# A minibinder for RNA polymerase sigma24 factor

The target was RNA polymerase sigma24 factor from Actinomycetes.

Target sequence: MGKPEWEREYVEYVSGRLPRLHRAAYLLCADAFQADDIVQATLTSLYLSWRRAVRADNLDGYVHRILVRRFLDERRRPWARVLLGGDQVPERAAETGPGYEERDSLMAALRTLPKGQRAVIVLRYFSDLSVEATAEALGCSVGNVKSQCSRGLAALRTTLGETALGKTGWQA

Starting binder sequence: SLEELLRESRRAADEAEDLPALLERFIEFVRRFRKGYSPDDYEEFRALSRRFIRLMLRLHREEE

In silico complex, binder last:
């Protein structure tokens, strides 16, 4: 009746990474329900593909690729069209809930970025992926990653101010 | 039945004492759902999965 060794490895991996993974999801979505949903989908997909995932050169990169793809809804649509999820324009794209500005200035600023720039920033600076790993995860060029990163950081600097952005440790 | 699976899995989640135990119960919930249910039942699956995720995060914070 023993559990397969690979299931124990999966549990150990996720136990050590879950809070960081969930925080990446929350930085992407700025919505706790959506973040929970994409974390659930990521954990499920990783479980089903664990044996393949552990053979990847970069397991953390593999996992974050799943996460970002769920955020962008890439499996059903090109990620460039993810804003039209379902039949409706995203209703909270322009609105922020009251009471977030003082505590979650970074979250509010990230919400103003196009999804592609937000994904690059989160993968590069929160998930600590290289430019190359980020390009692989997003299915785009290294040049595009660098360009989107530079534009995203500039926009965050404008919205947050240099002092607040410096506290994040995120620099171009 | 779906109701029985959901009831049993929710109880298992609520009774888990630590994060590894909770993750194992989440895995069993996923396995049982895949064997017996369809995309039409997906909203119920997602709702309970969100409970698992929130409990996992709570248990992680309490360990710090």
């Amino acid at each position: 009746m023993g559990k397969p060794e690979w299931e124990r490895e999966y549990v150990e991996y996720v136990s050590g990474r879950l809070p960081r993974l969930h925080r990446a999801a929350y930085l992407l979505c700025a919505d706790a329900f959506q973040a929970d949903d994409i974390v659930q989908a990521t954990l499920t997909s990783l479980y089903l593909s664990w044996r393949r995932a552990v053979r990847a050169d970069n397991l953390d990169g593999y996992v974050h690729r799943i996460l970002v793809r769920r955020f962008l809804d890439e499996r059903r649509r090109p990620w460039a069209r993810v804003l039209l999820g379902g039949d409706q324009v995203p209703e909270r794209a322009a609105e922020t809930g009251p009471g977030y500005e003082e505590r979650d200035s970074l979250m509010a600023a990230l919400r103003t970025l196009p999804k592609g720039q937000r994904a690059v920033i989160v993968l590069r600076y929160f998930s600590d992926l290289s430019v190359e790993a980020t390009a692989e995860a997003l299915g785009c060029s290294v040049g595009n990653v660098k360009s989107q990163c530079s534009r995203g950081l500039a926009a965050l600097r404008t919205t947050l101010g240099e002092t607040a952005l410096g506290k994040t440790g995120w620099q171009a | 039945s779906l109701e029985e699976l959901l009831r049993e899995s929710r109880r298992a989640a609520d009774e888990a004492e630590d994060l590894p135990a909770l993750l194992e119960r989440f895995i069993e919930f996923v396995r049982r759902f895949r064997k017996g249910y369809s995309p039409d039942d997906y909203e119920e699956f997602r709702a309970l999965s969100r409970r698992f995720i929130r409990l996992m995060l709570r248990l992680h914070r309490e360990e710090e």

Every structure and binding effect described here was computed, not measured.

## The binder's helices and the surface they faced

Trial 1 made two edits in the binder's helix 3, I53V and R54V. I53 had rested against the target's D36, V39 and Q40, while R54 had formed a salt bridge with D36. The modelled interface deteriorated, and the binder could not be placed reliably. Reduced packing, the missing charge, or both may have been responsible.

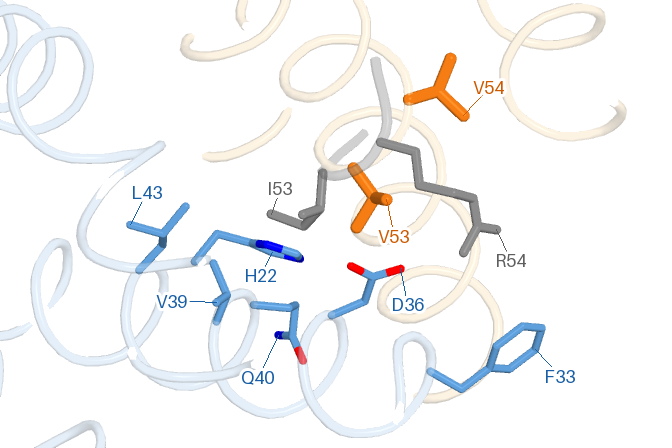
I53V and R54V on the earlier pose, with old side chains gray, new ones orange, and target residues, including D36, V39 and Q40, blue. Each close-up shows one of several predicted models, with close polar atoms joined by dashes; the text counts only contacts that most of the models share.

Trial 2 took us to helix 2, with L19S and R34L. L19 had touched the target's S15, and R34 its L48. Here the modelled interface deteriorated sharply, leaving no dependable pose. Both replacements were shorter and perhaps could not reach their partners, though their effects could not be separated.

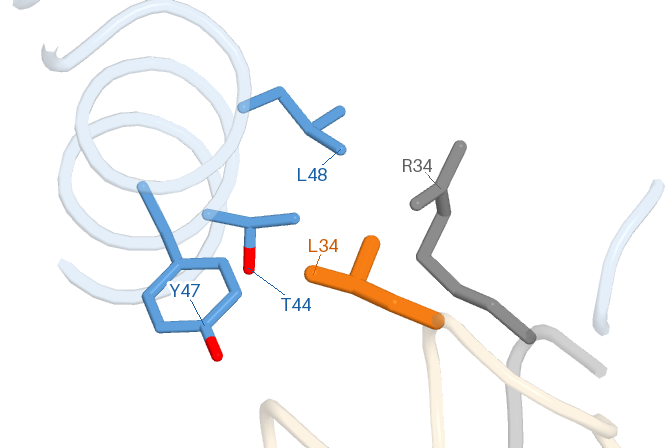
R34L beside the target's T44, Y47 and L48.

What about helix 1? Trial 3 made S9K, at a serine with no consistent target contact. A large deterioration of the modelled interface followed, and the binder's placement became uncertain. The contacts did not explain this.

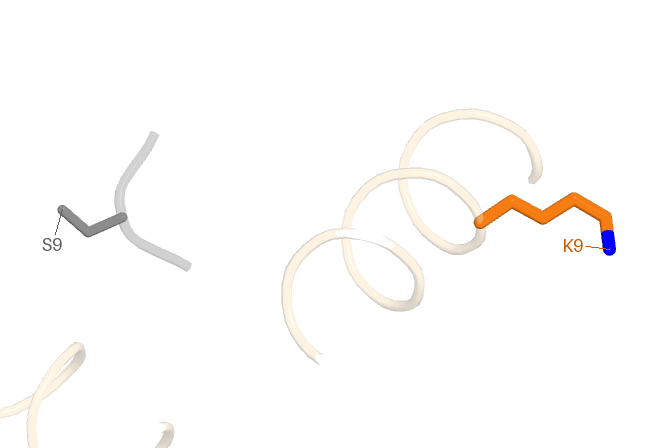
S9K on the earlier pose, with no target residue near enough to draw.

In trial 4, I53R put a positive charge where isoleucine had met the target's D36, V39 and Q40. The modelled interface deteriorated, and no clear pose emerged. Even with an aspartate nearby, the site probably suited a compact nonpolar side chain better.

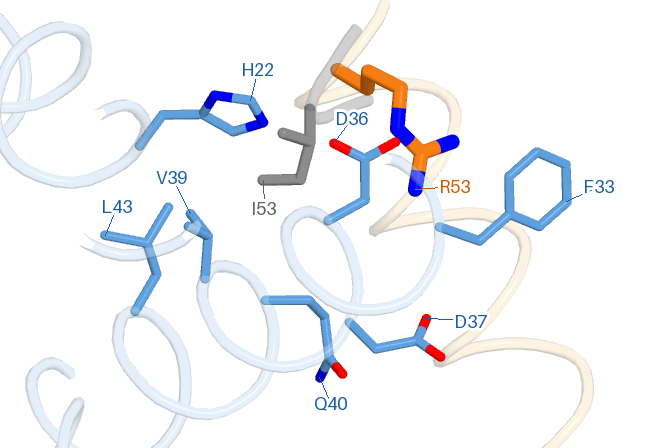
I53R on the earlier pose, near target residues including D36, D37, V39 and Q40.

Trial 5 paired F26L with R31M in helix 2. F26 had leaned on the target's L43, while R31 had only grazed its Y47. The modelled interface deteriorated badly. With no trustworthy pose to inspect, we could only suspect the loss of the aromatic ring, of arginine's polar tip, or of both.

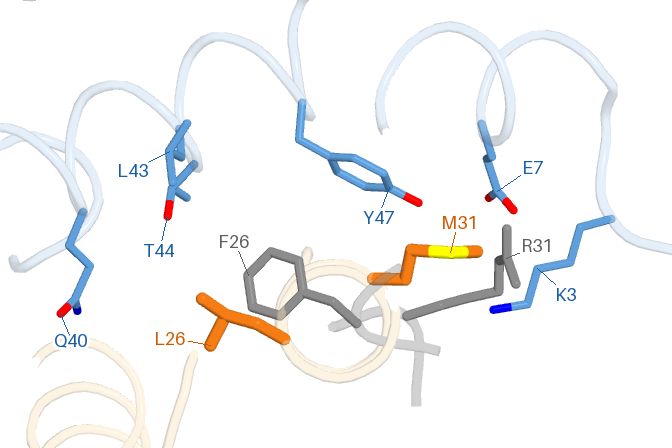
F26L and R31M with target residues including E7, L43, T44 and Y47.

Trial 6 changed R31 alone, with R31Y, at that same light contact with the target's Y47. The modelled interface deteriorated, and the binder had no settled position. A rigid ring may have been a poor substitute for a flexible, charged side chain near the target's acidic E7.

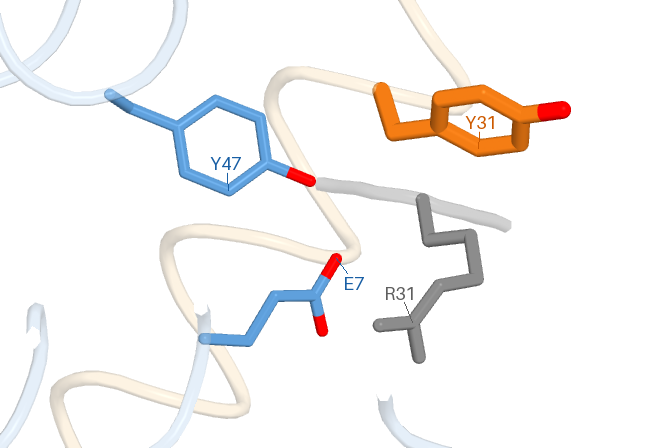
R31Y beside the target's E7 and Y47.

Trial 7 made I53T, at the isoleucine lying against the target's D36, V39 and Q40. The modelled interface deteriorated steeply, with no reliable placement. Threonine kept the branching but was smaller and more polar. Since arginine had cost less here, a sufficient length of hydrocarbon may have mattered more than branching. The starting design remained the running best.

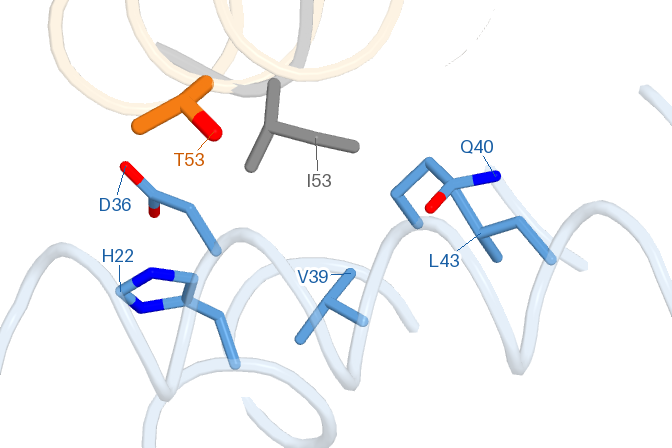
I53T on the earlier pose, among target residues including D36, V39, Q40 and L43.

## Helix 3 opposite the target's P19 and D37

Trial 8 made H60R near the end of helix 3, where histidine had sat against the target's P19. The modelled interface improved greatly, and this design became the running best. R60 kept the P19 contact, while elsewhere the binder's Y42 came to rest on the target's W79. Arginine's long chain could plausibly lie along the proline while offering its tip to nearby backbone oxygens.

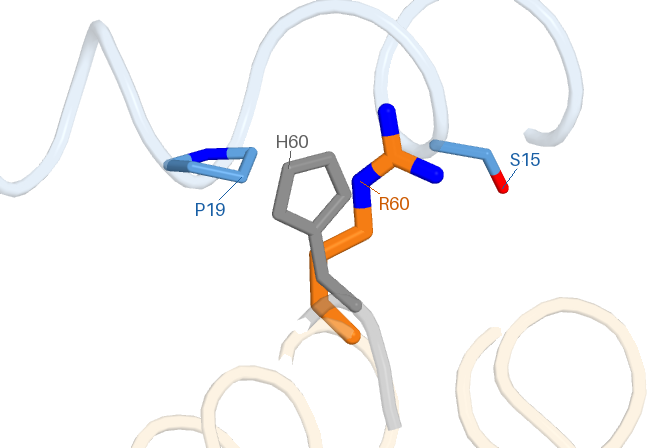
H60R beside the target's S15 and P19.

With R60 carried forward, trial 9 added R46Q and R50H. Both arginines had formed salt bridges with the target's D37, and R50 had also lain across its F33, D36 and D37. The modelled interface deteriorated. Both new residues touched F33 and hydrogen-bonded to D37, with H50 also reaching its backbone. The binder's F33 and R34 gained contacts with the target's L84 and L83, respectively, but the binder's F26 lost the target's L43, and its I53 lost the target's D36. Neutral hydrogen bonds apparently did not make up for the charge pairing.

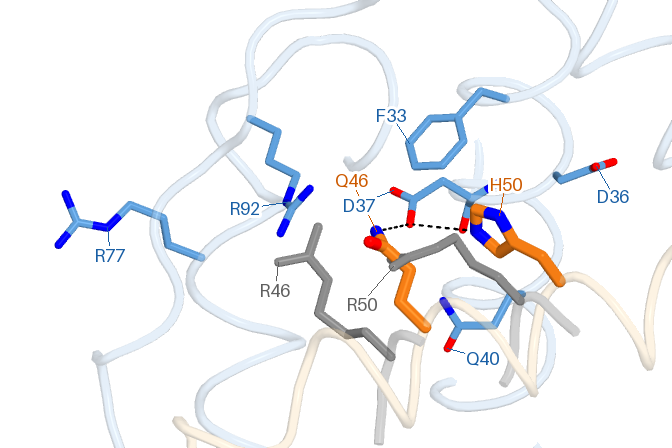
R46Q and R50H with target residues including F33, D36, D37 and R77.

## Around the target's T44, Y47 and D36

Trial 10 combined V30I in helix 2 with F52Y in helix 3. V30 had nestled against the target's T44 and Y47, whereas F52 had made no lasting target contact. The modelled interface improved, so both edits joined H60R in the running best. I30 kept the same partners, and Y52 still had no regular contact. Isoleucine's extra carbon may have filled the space more snugly, but tyrosine could have helped indirectly, and neither edit was tried alone.

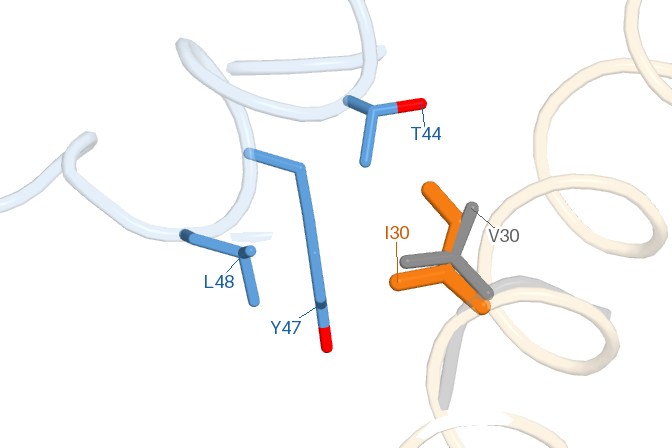
V30I beside the target's T44, Y47 and L48.

Trial 11 made R54N, replacing the arginine that had formed a salt bridge with the target's D36. The modelled interface deteriorated sharply. N54 still hydrogen-bonded to D36, but the binder's neighboring I53 lost touch with that aspartate. As in trial 9, this acidic patch seemed to prefer a long, positive partner. That also fitted trial 1, although the cost there was smaller, in a different background.

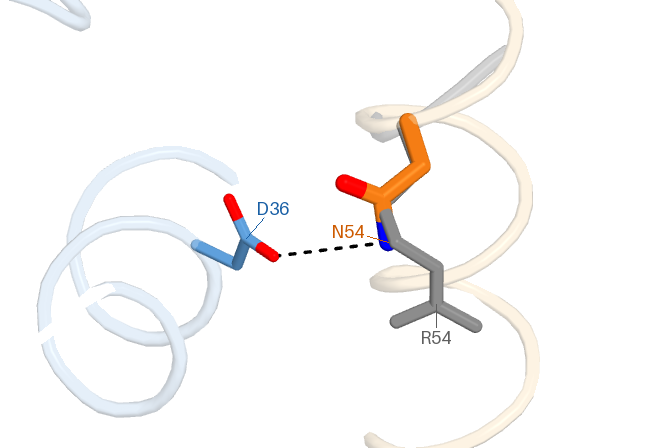
R54N opposite the target's D36.

Trial 12 brought F45D and L57Y to helix 3. F45 had pressed against the target's T44, and L57 against its L18 and H22. The result was a severe deterioration of the modelled interface, with no credible pose. Aspartate may have been costly to bury where a ring had been, or tyrosine may have crowded leucine's site.

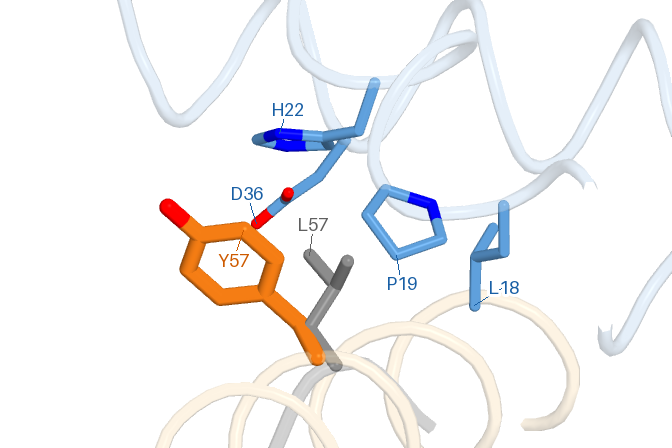
L57Y on the earlier pose, near the target's L18, P19, H22 and D36.

## Around the target's L43 and V11

Trial 13 made F26E. In the running best, F26 had only brushed the target's Y10, Q40, L43 and T44. The modelled interface deteriorated greatly. E26 just reached L43, and the binder's F45 lost its contact with T44. The ring had probably filled space and supported its neighbors in a way that a charged group could not. Light contact, then, did not mean a position was free to change.

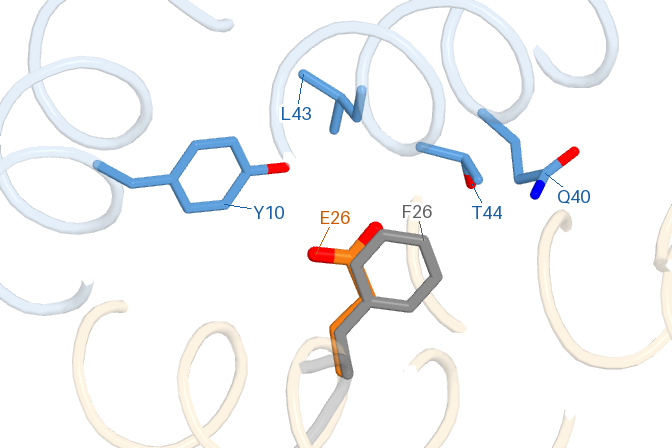
F26E among the target's Y10, Q40, L43 and T44.

In trial 14, L23G replaced a leucine that had sat against the target's V11, V14 and S15. The modelled interface deteriorated heavily. G23 scarcely reached V11, and the binder's I53 lost contact with the target's D36. Glycine likely left the nonpolar patch uncovered, and its flexibility may also have loosened helix 2.

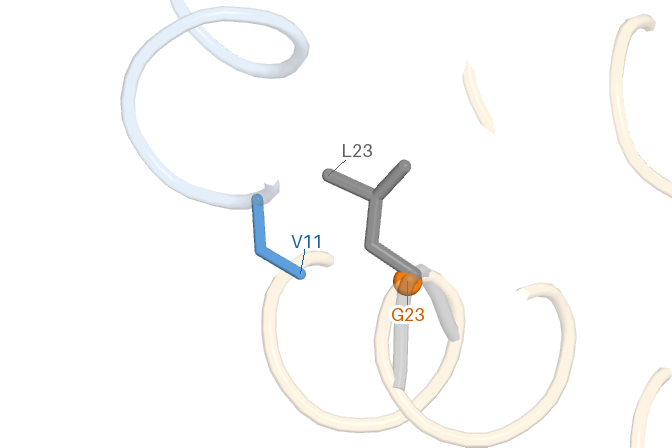
L23G near the target's V11, with the old binder laid onto the new pose.

Trial 15 joined F26I with R46D. F26 had skimmed the target's Y10, Q40, L43 and T44. R46 had formed a salt bridge with the target's D37 while lying close to its positively charged R77. The modelled interface deteriorated by a wide margin, and the binder shifted. I26 had no consistent contact, and D46 hydrogen-bonded to the target's Q40. The binder's F45 moved from T44 to Q40 on the target, its L57 gained the target's P19, and its I53 lost the target's D36. Repulsion from D37 may have outweighed any attraction to R77, though the loss of the ring could also have contributed.

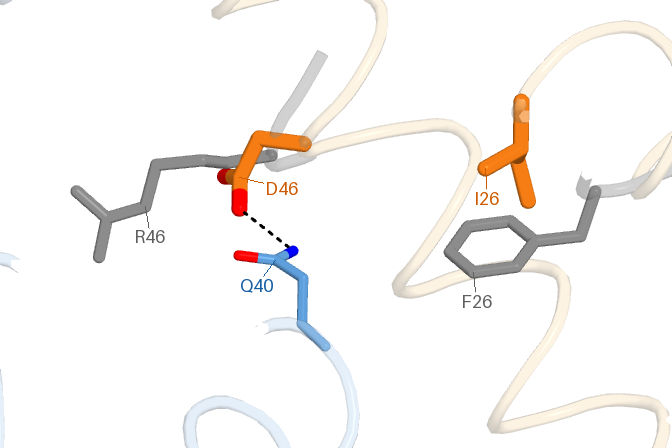
F26I and R46D with the target's Q40, the old binder laid onto the new pose.

Trial 16 made I53S, where isoleucine now touched the target's D36, V39, Q40 and L43. The modelled interface deteriorated drastically, and the pose was left in doubt. Like threonine, serine was probably too short and polar to cover V39 and L43.

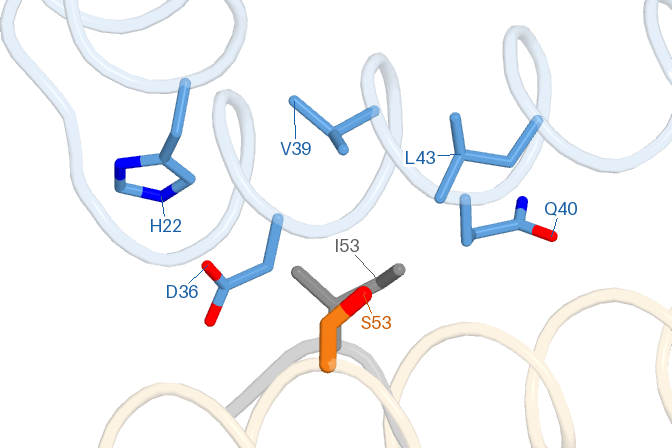
I53S on the earlier pose, among target residues including D36, V39, Q40 and L43.

Trial 17 paired L23Y with I27V. L23 had contacted the target's V11, V14 and S15, and I27 its E7, Y10 and Y47. The modelled interface deteriorated sharply. Both new residues kept those partners, with Y23 adding the target's L18 and V27 its V11. Yet the binder's L19 and E24 lost contact with the target's S15 and K3, respectively, and the binder's R31 lost its hydrogen bond to the target's Y47. Perhaps a bulkier residue one turn from a smaller one tilted helix 2, so that local gains came at its neighbors' expense.

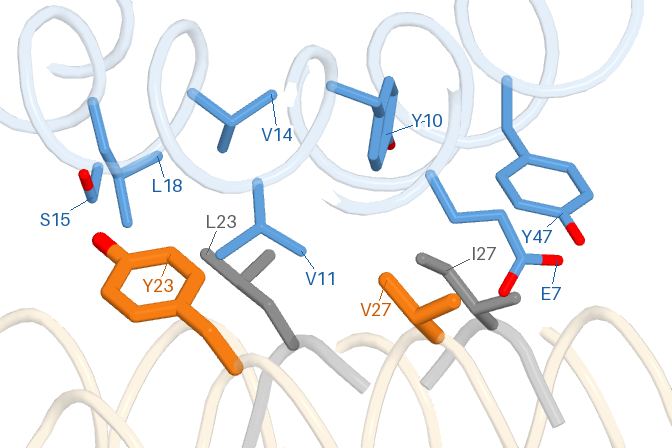
L23Y and I27V with target residues including Y10, V11, V14, L18 and Y47.

## The interface as a whole

The best design overall carried V30I, F52Y and H60R. Its modelled interface was greatly improved over the start and was predicted with confidence.

Final binder sequence: SLEELLRESRRAADEAEDLPALLERFIEFIRRFRKGYSPDDYEEFRALSRRYIRLMLRLRREEE

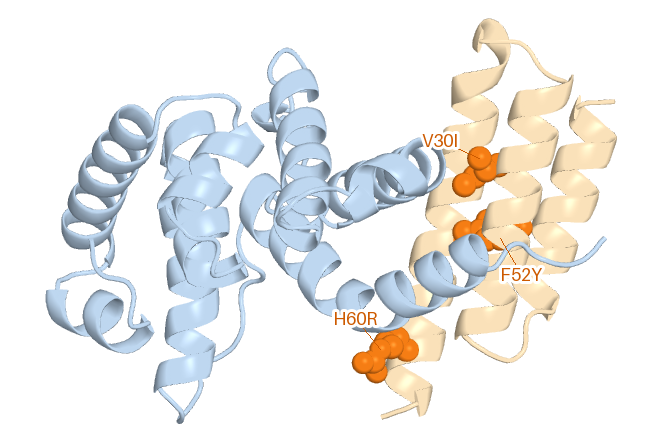
The final complex, with the target pale blue, the binder pale orange, and side chains that differ from the start as orange spheres.

So what did this target want from a binder? Along helix 2, the predictions favored medium-sized nonpolar side chains: L23 against the target's V11 and V14, I27 against its Y10 and Y47, and I30 against its T44 and Y47, although I30's gain was seen only together with Y52. Along helix 3, they favored I53 over the target's V39 and L43, with the binder's M56 and L57 meeting the target's L18. The best design also kept its aromatic F26 and F45.

Around that nonpolar center, the predictions favored arginines. The binder's R46 and R50 paired with the target's D37, and its R54 with the target's D36. The binder's R31 formed a salt bridge with the target's E7 and a hydrogen bond with its Y47. R60, the only edit to improve the modelled interface on its own, lay against the target's P19 and, in the final model, hydrogen-bonded to the backbone of its S15.

The predictions disfavored neutral or acidic replacements opposite the target's aspartates, small polar residues at binder position 53, glutamate at 26, glycine at 23 and, for unexplained reasons, lysine at 9. They also cautioned against judging an edit by its new contacts alone, since variants that gained contacts in one place while losing established ones elsewhere fared worse.